Biochemist: The target is an ester cyclase from Actinomycetes, and the binder is a 66-residue minibinder.

Target sequence: MRRYTRPAAVVTALGALSLAAFGTGAAAGTADRTTGSDSPSRVTAESVSWNHGTAQVNKRIMERYTSEYLPGRDPALASKFVSPDIVVHSGGQTWQGRDTYLGIVAANLKAFPDLKWTVQDMRAEGDTVAVRYTMTGTHEGPFAGVEATGKAIRSESMAFYRLSHGKIVEERAQLDMLGILRQMGAVPTA

Starting binder sequence: MKKKMSDEAFEKAIERMETEKQEMDAVFEALAKSDGKNFKFYIKLMESYAEASEAFMRILQRYQQS

Predicted starting complex, target first:
Amino acid sequence: MRRYTRPAAVVTALGALSLAAFGTGAAAGTADRTTGSDSPSRVTAESVSWNHGTAQVNKRIMERYTSEYLPGRDPALASKFVSPDIVVHSGGQTWQGRDTYLGIVAANLKAFPDLKWTVQDMRAEGDTVAVRYTMTGTHEGPFAGVEATGKAIRSESMAFYRLSHGKIVEERAQLDMLGILRQMGAVPTA
Amino acid sequence: MKKKMSDEAFEKAIERMETEKQEMDAVFEALAKSDGKNFKFYIKLMESYAEASEAFMRILQRYQQS
């Protein structure tokens, strides 16, 4: 019998659920110079070399973000890593501001109180770091129009983080939403 | 109304999501092999997947309401 589950409820905040893996955003910025009145001639071969060194610094910052902040998601630690002006893109939607970011993190934890992000890969290029995660959690609250099922969820996700002055200023994230919905029984398996 | 037509739209949205995910997975494997180059190309594919995901979620919502 090929049937899809008919969920009892509809959740119009699916954009926020598309961010279940990640937070929300602020306006994206470009890297600022921290040295004094040095010349703005950084668009040469030195710019390529600078981007390589900057990529390694940004990767180390993201290693700390994923090891220090993500496991507990303590709001008091968010300002260490997340710009007040962060912009987050996910599910075709955009959110701005660190407070909005924290609100979505909190909503995701209501749906999956044991939500865990395991880093599987991390690559850096210029001011941007790509991270691939395995997401795990137990479905214990409303998510995507589906009331708690108690089912264990395991999914792959990917996010690109742009950094400026050592803080995340932009996040682009996507969750395997179809896979998650199938594991909840809300959509037919293949 | 024909249930087949609603089911067909829903099934097509699922097929689109599967195709977009396969493309993302393939490009992610290429990215992992490429010293992190071409992030802009991969980000564009993520945006395509995000658009498909948003469209799918709207179809799911309408389907649940009918």

What site does it occupy?

Structural biologist: Its two helices lie across several target strands, nearby loops and a helix near the C-terminus, a surface mixing hydrophobic and charged side chains. Every structure and outcome here is predicted, with no input from measurement.

Biochemist: The first mutation in the binder is p.Lys21Glu. What happens?

Structural biologist: Lys21, in helix 1, rests against target Asp176. The modelled interface is essentially unchanged, so the starting sequence remains the working design. Glu21 contacts target Leu178 and hydrogen-bonds to the Gly179 backbone, but its negative charge near Asp176 may cancel those gains.

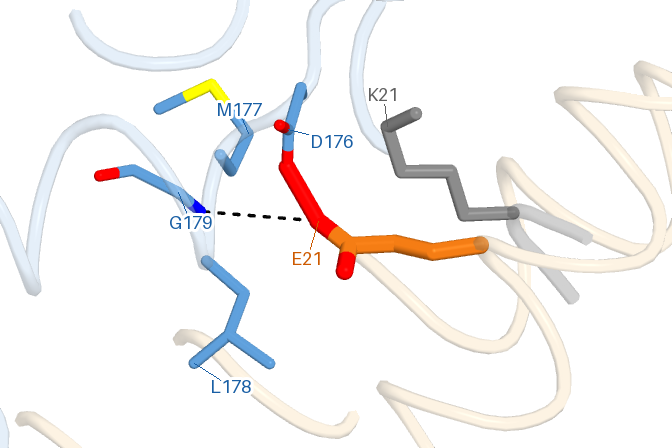
Binder p.Lys21Glu beside target Asp176, Leu178 and Gly179, with the old side chain gray, the new one orange and target residues blue. Here and below, any dashes link polar atoms that lie close in one sampled model; some don't hold up in repeat predictions, and the text doesn't count them.

Biochemist: What about p.Glu54Lys together with p.Leu60Phe?

Structural biologist: Both sit in helix 2, where Glu54 grazes target Gly91, Gly92 and Gln93, and Leu60 just reaches target Leu181. The modelled interface improves, and this becomes the working design. The binder shifts, and Phe60 nestles against target Val146, Leu181, Ala186 and Val187, while Lys54 only skims the glycines. The larger ring plausibly fills that hydrophobic patch, though this step cannot separate the mutations.

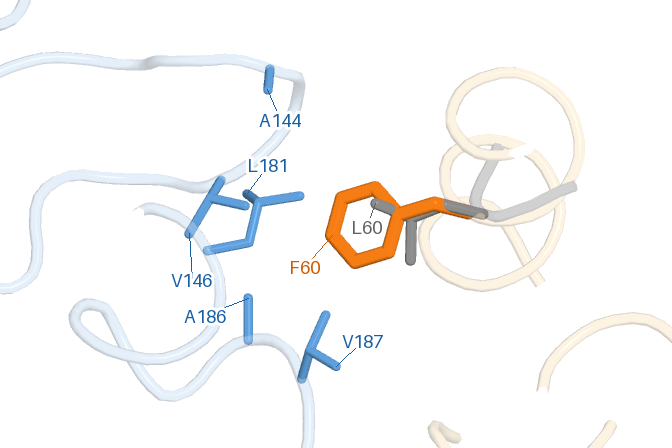
Binder p.Leu60Phe with target Val146, Leu181, Ala186 and Val187.

Biochemist: And p.Lys54Leu on that background?

Structural biologist: Lys54 lightly touches target Gly91 and Gly92. The modelled interface holds steady, and lysine stays. Leucine makes the same faint contact, probably because these glycines offer little surface to bury it against.

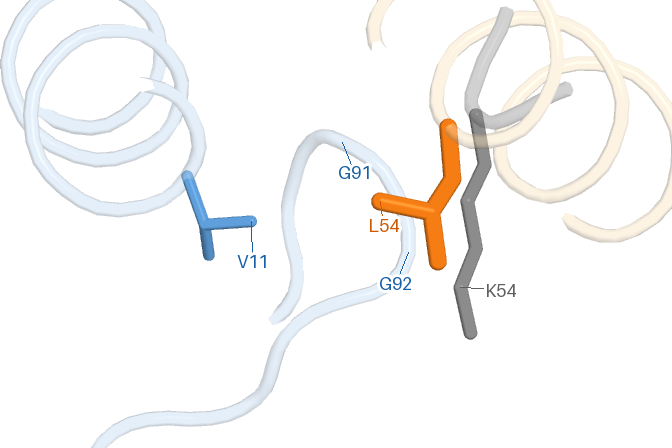
Binder p.Lys54Leu near target Gly91 and Gly92.

Biochemist: How does p.Ile43Trp fare?

Structural biologist: Ile43, in helix 2, leans on target Phe160. There is no real change in the modelled interface, so isoleucine remains. Tryptophan lies against target Arg172 instead, apparently trading one contact for another. Elsewhere, binder Gln64 gains a hydrogen bond to the target Gly145 backbone, while binder Met17 and Ala50 lose contacts.

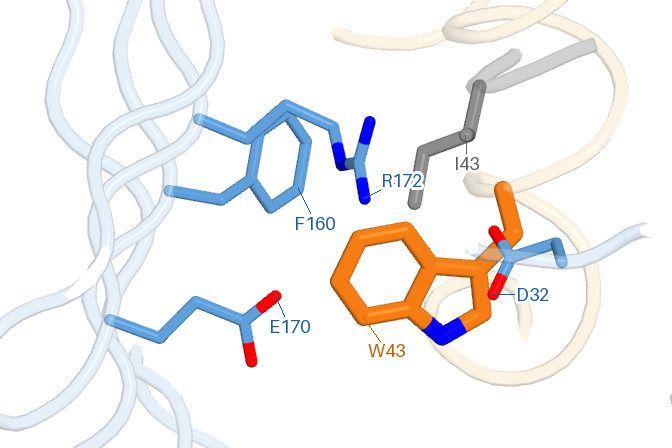
Binder p.Ile43Trp with target Phe160 and Arg172.

Biochemist: What does p.Phe10His do?

Structural biologist: Phe10, early in helix 1, sits against target Val187. The modelled interface stays level, and the mutation is dropped. The more polar histidine scarcely reaches that valine, suggesting this hydrophobic contact contributes little.

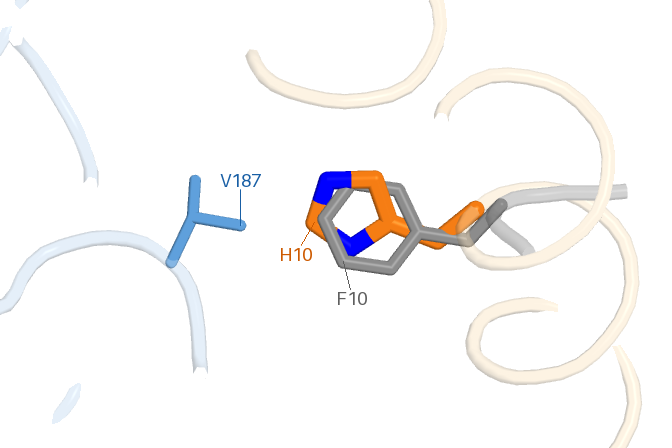
Binder p.Phe10His beside target Val187.

Biochemist: And p.Gln64His?

Structural biologist: Gln64, near the end of helix 2, brushes target Gly145 and Val146. This step leaves the modelled interface much as it was, so glutamine stays. Histidine hydrogen-bonds to the target Ala186 backbone, but such a bond may merely replace one with water.

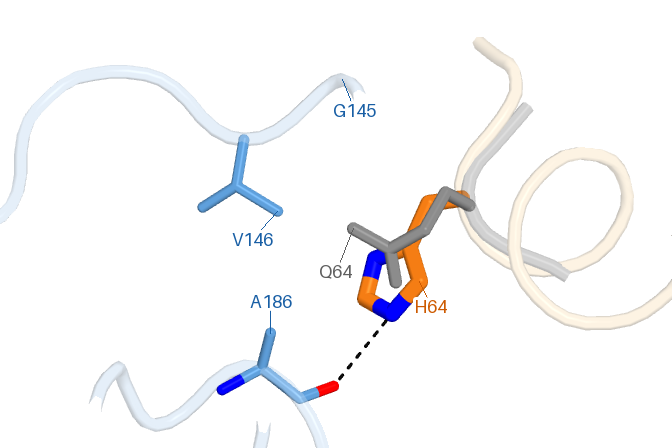
Binder p.Gln64His with target Gly145, Val146 and Ala186.

Biochemist: What comes of p.Glu51Asp?

Structural biologist: Glu51, in helix 2, has a glancing contact with target Gly92. The modelled interface is about the same, and glutamate is retained. The shorter aspartate keeps the charge but has no stable target contact; there was probably little to lose.

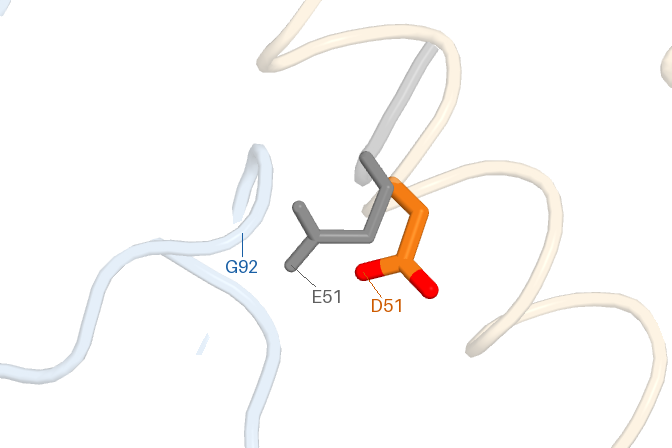
Binder p.Glu51Asp near target Gly92.

Biochemist: Back at position 54, what about p.Lys54Gln?

Structural biologist: Lys54 still only skims target Gly91 and Gly92. The modelled interface neither improves nor deteriorates, so lysine stays. Glutamine settles against both glycines and hydrogen-bonds to the Gly91 backbone. With lysine, leucine and glutamine performing alike, closer contact here seems to add little.

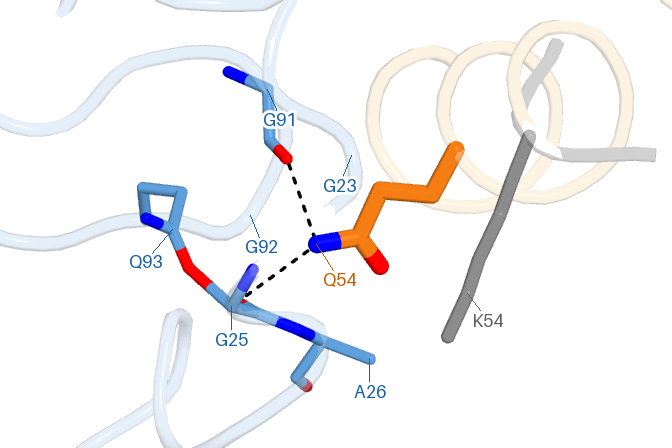
Binder p.Lys54Gln with target Gly91, Gly92 and Gln93.

Biochemist: How about p.Phe39Trp?

Structural biologist: Phe39, at the start of helix 2, spreads across target Arg123, Ala124, Glu125, Thr128, Ala130 and Phe160. The modelled interface comes out about even, and phenylalanine remains. Of those partners, tryptophan keeps only Glu125 and Phe160, while binder Glu47 gains packing against target Arg172. The broad footprint may matter less than it appears to.

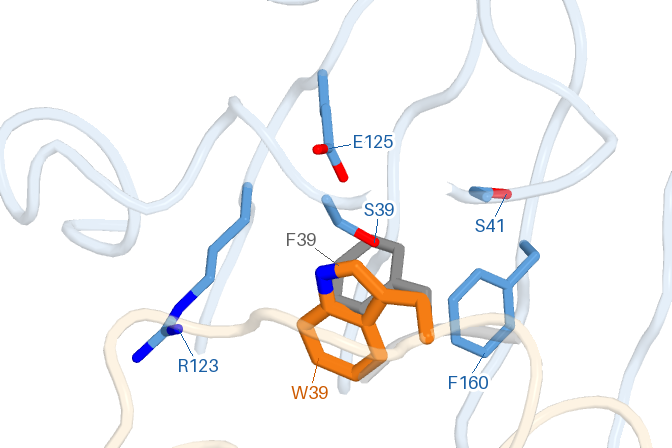
Binder p.Phe39Trp near target Arg123, Glu125 and Phe160, with the old binder overlaid on the new pose.

Biochemist: What follows from p.Ile43Arg with p.Met57Tyr?

Structural biologist: In helix 2, Ile43 contacts target Phe160, and Met57 contacts target Met177 and Leu181. The modelled interface deteriorates, and neither mutation is kept. Arg43 brings positive charge close to target Arg172. Tyr57 leaves methionine's partners for target Thr12, Leu14 and Leu17, hydrogen-bonding to the threonine. Charge repulsion, lost hydrophobic packing or both could be responsible.

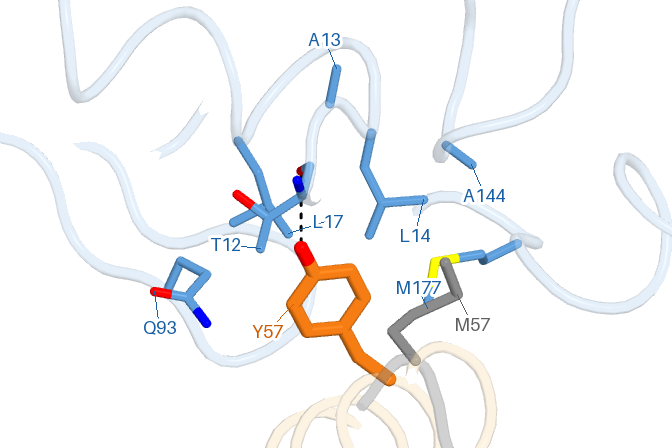
Binder p.Met57Tyr with target Thr12, Leu14, Leu17 and Met177.

Biochemist: And p.Phe39Ala?

Structural biologist: Phe39 covers that broad target patch including Arg123, Glu125, Ala130 and Phe160. The modelled interface is effectively unchanged, as is the working design. Alanine touches target Phe160 and makes a backbone hydrogen bond with Glu125. Binder Tyr42 loses contacts, but binder Leu31 gains target Phe160, and binder Asp35 forms a salt bridge with target Arg123. Such adjustments may compensate for the missing ring.

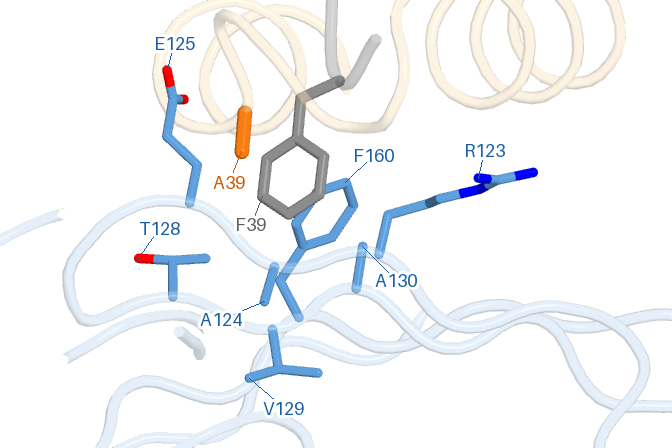
Binder p.Phe39Ala with target Arg123, Glu125, Ala130 and Phe160.

Biochemist: What does p.Leu31Ile give?

Structural biologist: Leu31, in helix 1, makes only marginal contact with target Phe160. Here the modelled interface improves, and Ile31 enters the working design. It packs against target Arg123 and Phe160, although binder Glu18 and Ala50 lose contacts. Isoleucine is the same size but branches nearer the backbone, a shape that may fit these strands better.

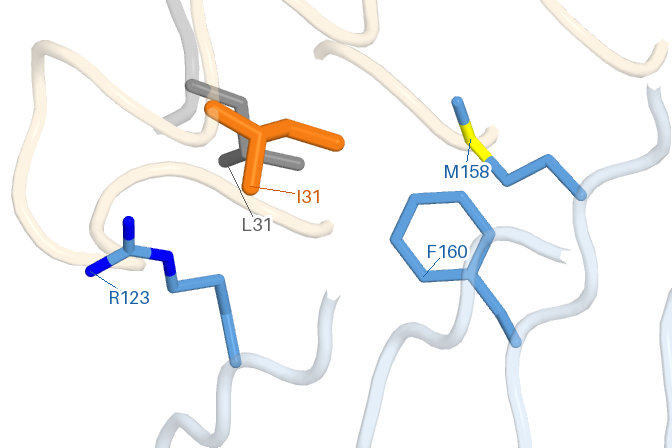
Binder p.Leu31Ile near target Arg123, Met158 and Phe160, with the old binder overlaid on the new pose.

Biochemist: And next door, p.Ala32Lys?

Structural biologist: Ala32 grazes target Asp121 and Arg123. With lysine, the modelled interface deteriorates, so alanine stays. Lys32 contacts target Asp121 and makes a backbone hydrogen bond with Arg123, but also approaches target Arg132. Repulsion from that arginine probably outweighs the gains.

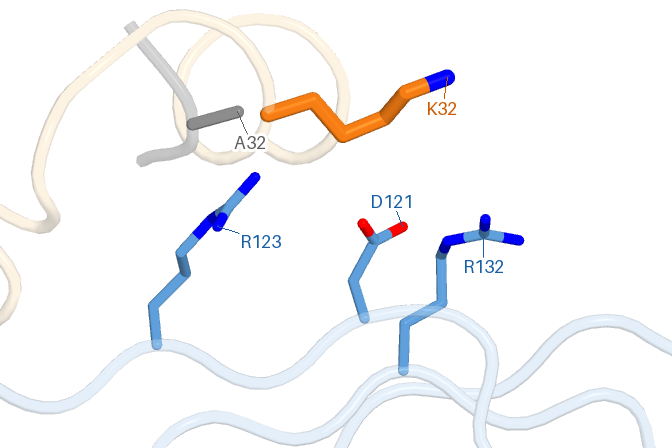
Binder p.Ala32Lys with target Asp121, Arg123 and Arg132.

Biochemist: What happens with p.Asn38Pro?

Structural biologist: Asn38, in the loop between the binder's helices, makes a backbone hydrogen bond with target Glu125. This step improves the modelled interface, and proline is carried forward. Pro38 hardly touches Glu125, but target Arg123 gains a backbone hydrogen bond with binder Ile31 and contact with binder Ser34. Proline restricts the backbone, so it may hold the loop in a shape that positions its neighbours well.

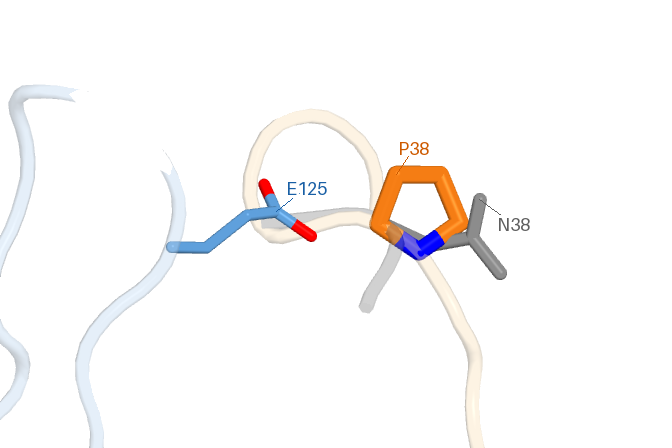
Binder p.Asn38Pro beside target Glu125.

Biochemist: How does p.Phe28Leu turn out?

Structural biologist: Phe28, in helix 1, lies against target Arg132, Glu156, Ser157 and Met158. The modelled interface improves, and the working design takes the leucine. Leu28 keeps the same partners, while binder Met24 gains target Leu175 and Asp176, and binder Ile14 gains target Val187. Binder Tyr49 loses its hydrogen bond to the Leu175 backbone. The smaller side chain may let helix 1 settle more snugly.

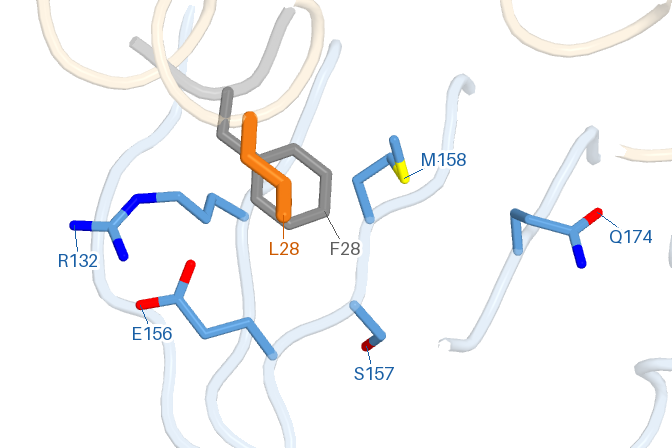
Binder p.Phe28Leu with target Arg132, Glu156, Ser157 and Met158.

Biochemist: What about p.Gln64Lys?

Structural biologist: Gln64 now brushes target Gly145, Val146 and Ala186. The modelled interface shows no clear change, and lysine is not adopted. It touches Gly145 and hydrogen-bonds to its backbone, while binder Gln61 bonds to the target Ala144 backbone. Competition from water may again limit the benefit.

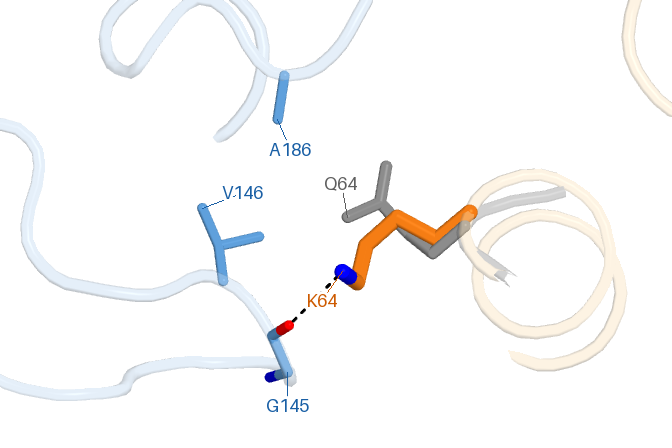
Binder p.Gln64Lys with target Gly145, Val146 and Ala186.

Biochemist: And p.Gln64Leu?

Structural biologist: Gln64 starts from those same light contacts. The modelled interface remains comparable, so glutamine stays. Leucine rests on target Gly145. Since histidine, lysine and leucine all make little difference, this position looks peripheral.

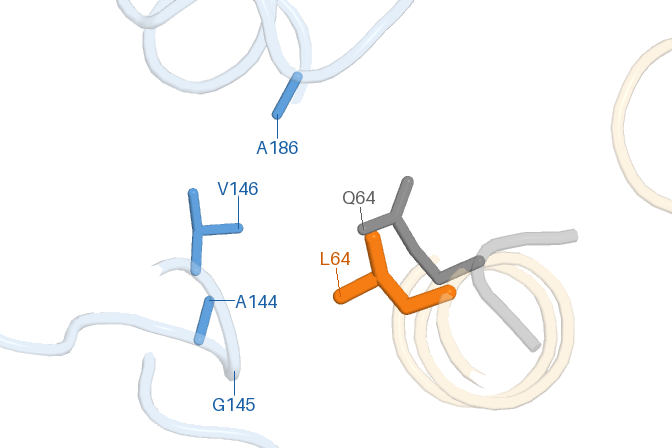
Binder p.Gln64Leu with target Ala144, Gly145, Val146 and Ala186.

Biochemist: Which design is best overall?

Structural biologist: The one carrying p.Phe28Leu, p.Leu31Ile, p.Asn38Pro, p.Glu54Lys and p.Leu60Phe. Its modelled interface improves greatly over the start and is predicted with confidence.

Final binder sequence: MKKKMSDEAFEKAIERMETEKQEMDAVLEAIAKSDGKPFKFYIKLMESYAEASKAFMRIFQRYQQS

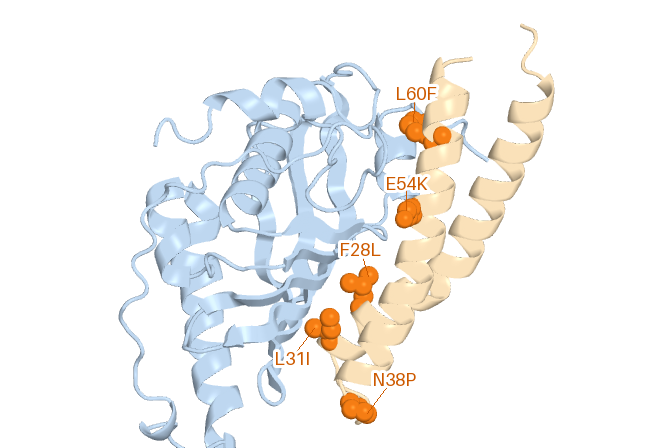
The whole final complex, with the target pale blue, the binder pale orange and side chains that differ from the start as orange spheres.

Biochemist: So what does this target want from a binder?

Structural biologist: The predictions favor well-fitted hydrophobic side chains over two regions. On the target strands around Met158 and Phe160, shape seems to matter more than bulk: leucine is preferred to phenylalanine at binder position 28, and isoleucine to leucine at 31. Binder Met24, Val27, Phe39, Ile43 and Met46 complete that face, although position 39 accepts both alanine and tryptophan. Proline is favored at 38 in the connecting loop.

The other region, around target Met177, Leu178, Leu181 and Val187, is covered by binder Ile14, Met17, Phe56, Met57 and Phe60. Phenylalanine at 60 is favored together with lysine at 54, their separate contributions unresolved. Binder Glu18 and Glu47 form predicted salt bridges with target Arg182 and Arg172, respectively, though no step tests them.

The predictions argue against lysine at binder position 32, near target Arg132, and against combining arginine at 43, near target Arg172, with tyrosine at 57. Extra hydrogen bonds from binder positions 21, 54 and 64 bring no clear gain. Overall, they favor snug hydrophobic packing, with positive charge kept away from the target's arginines.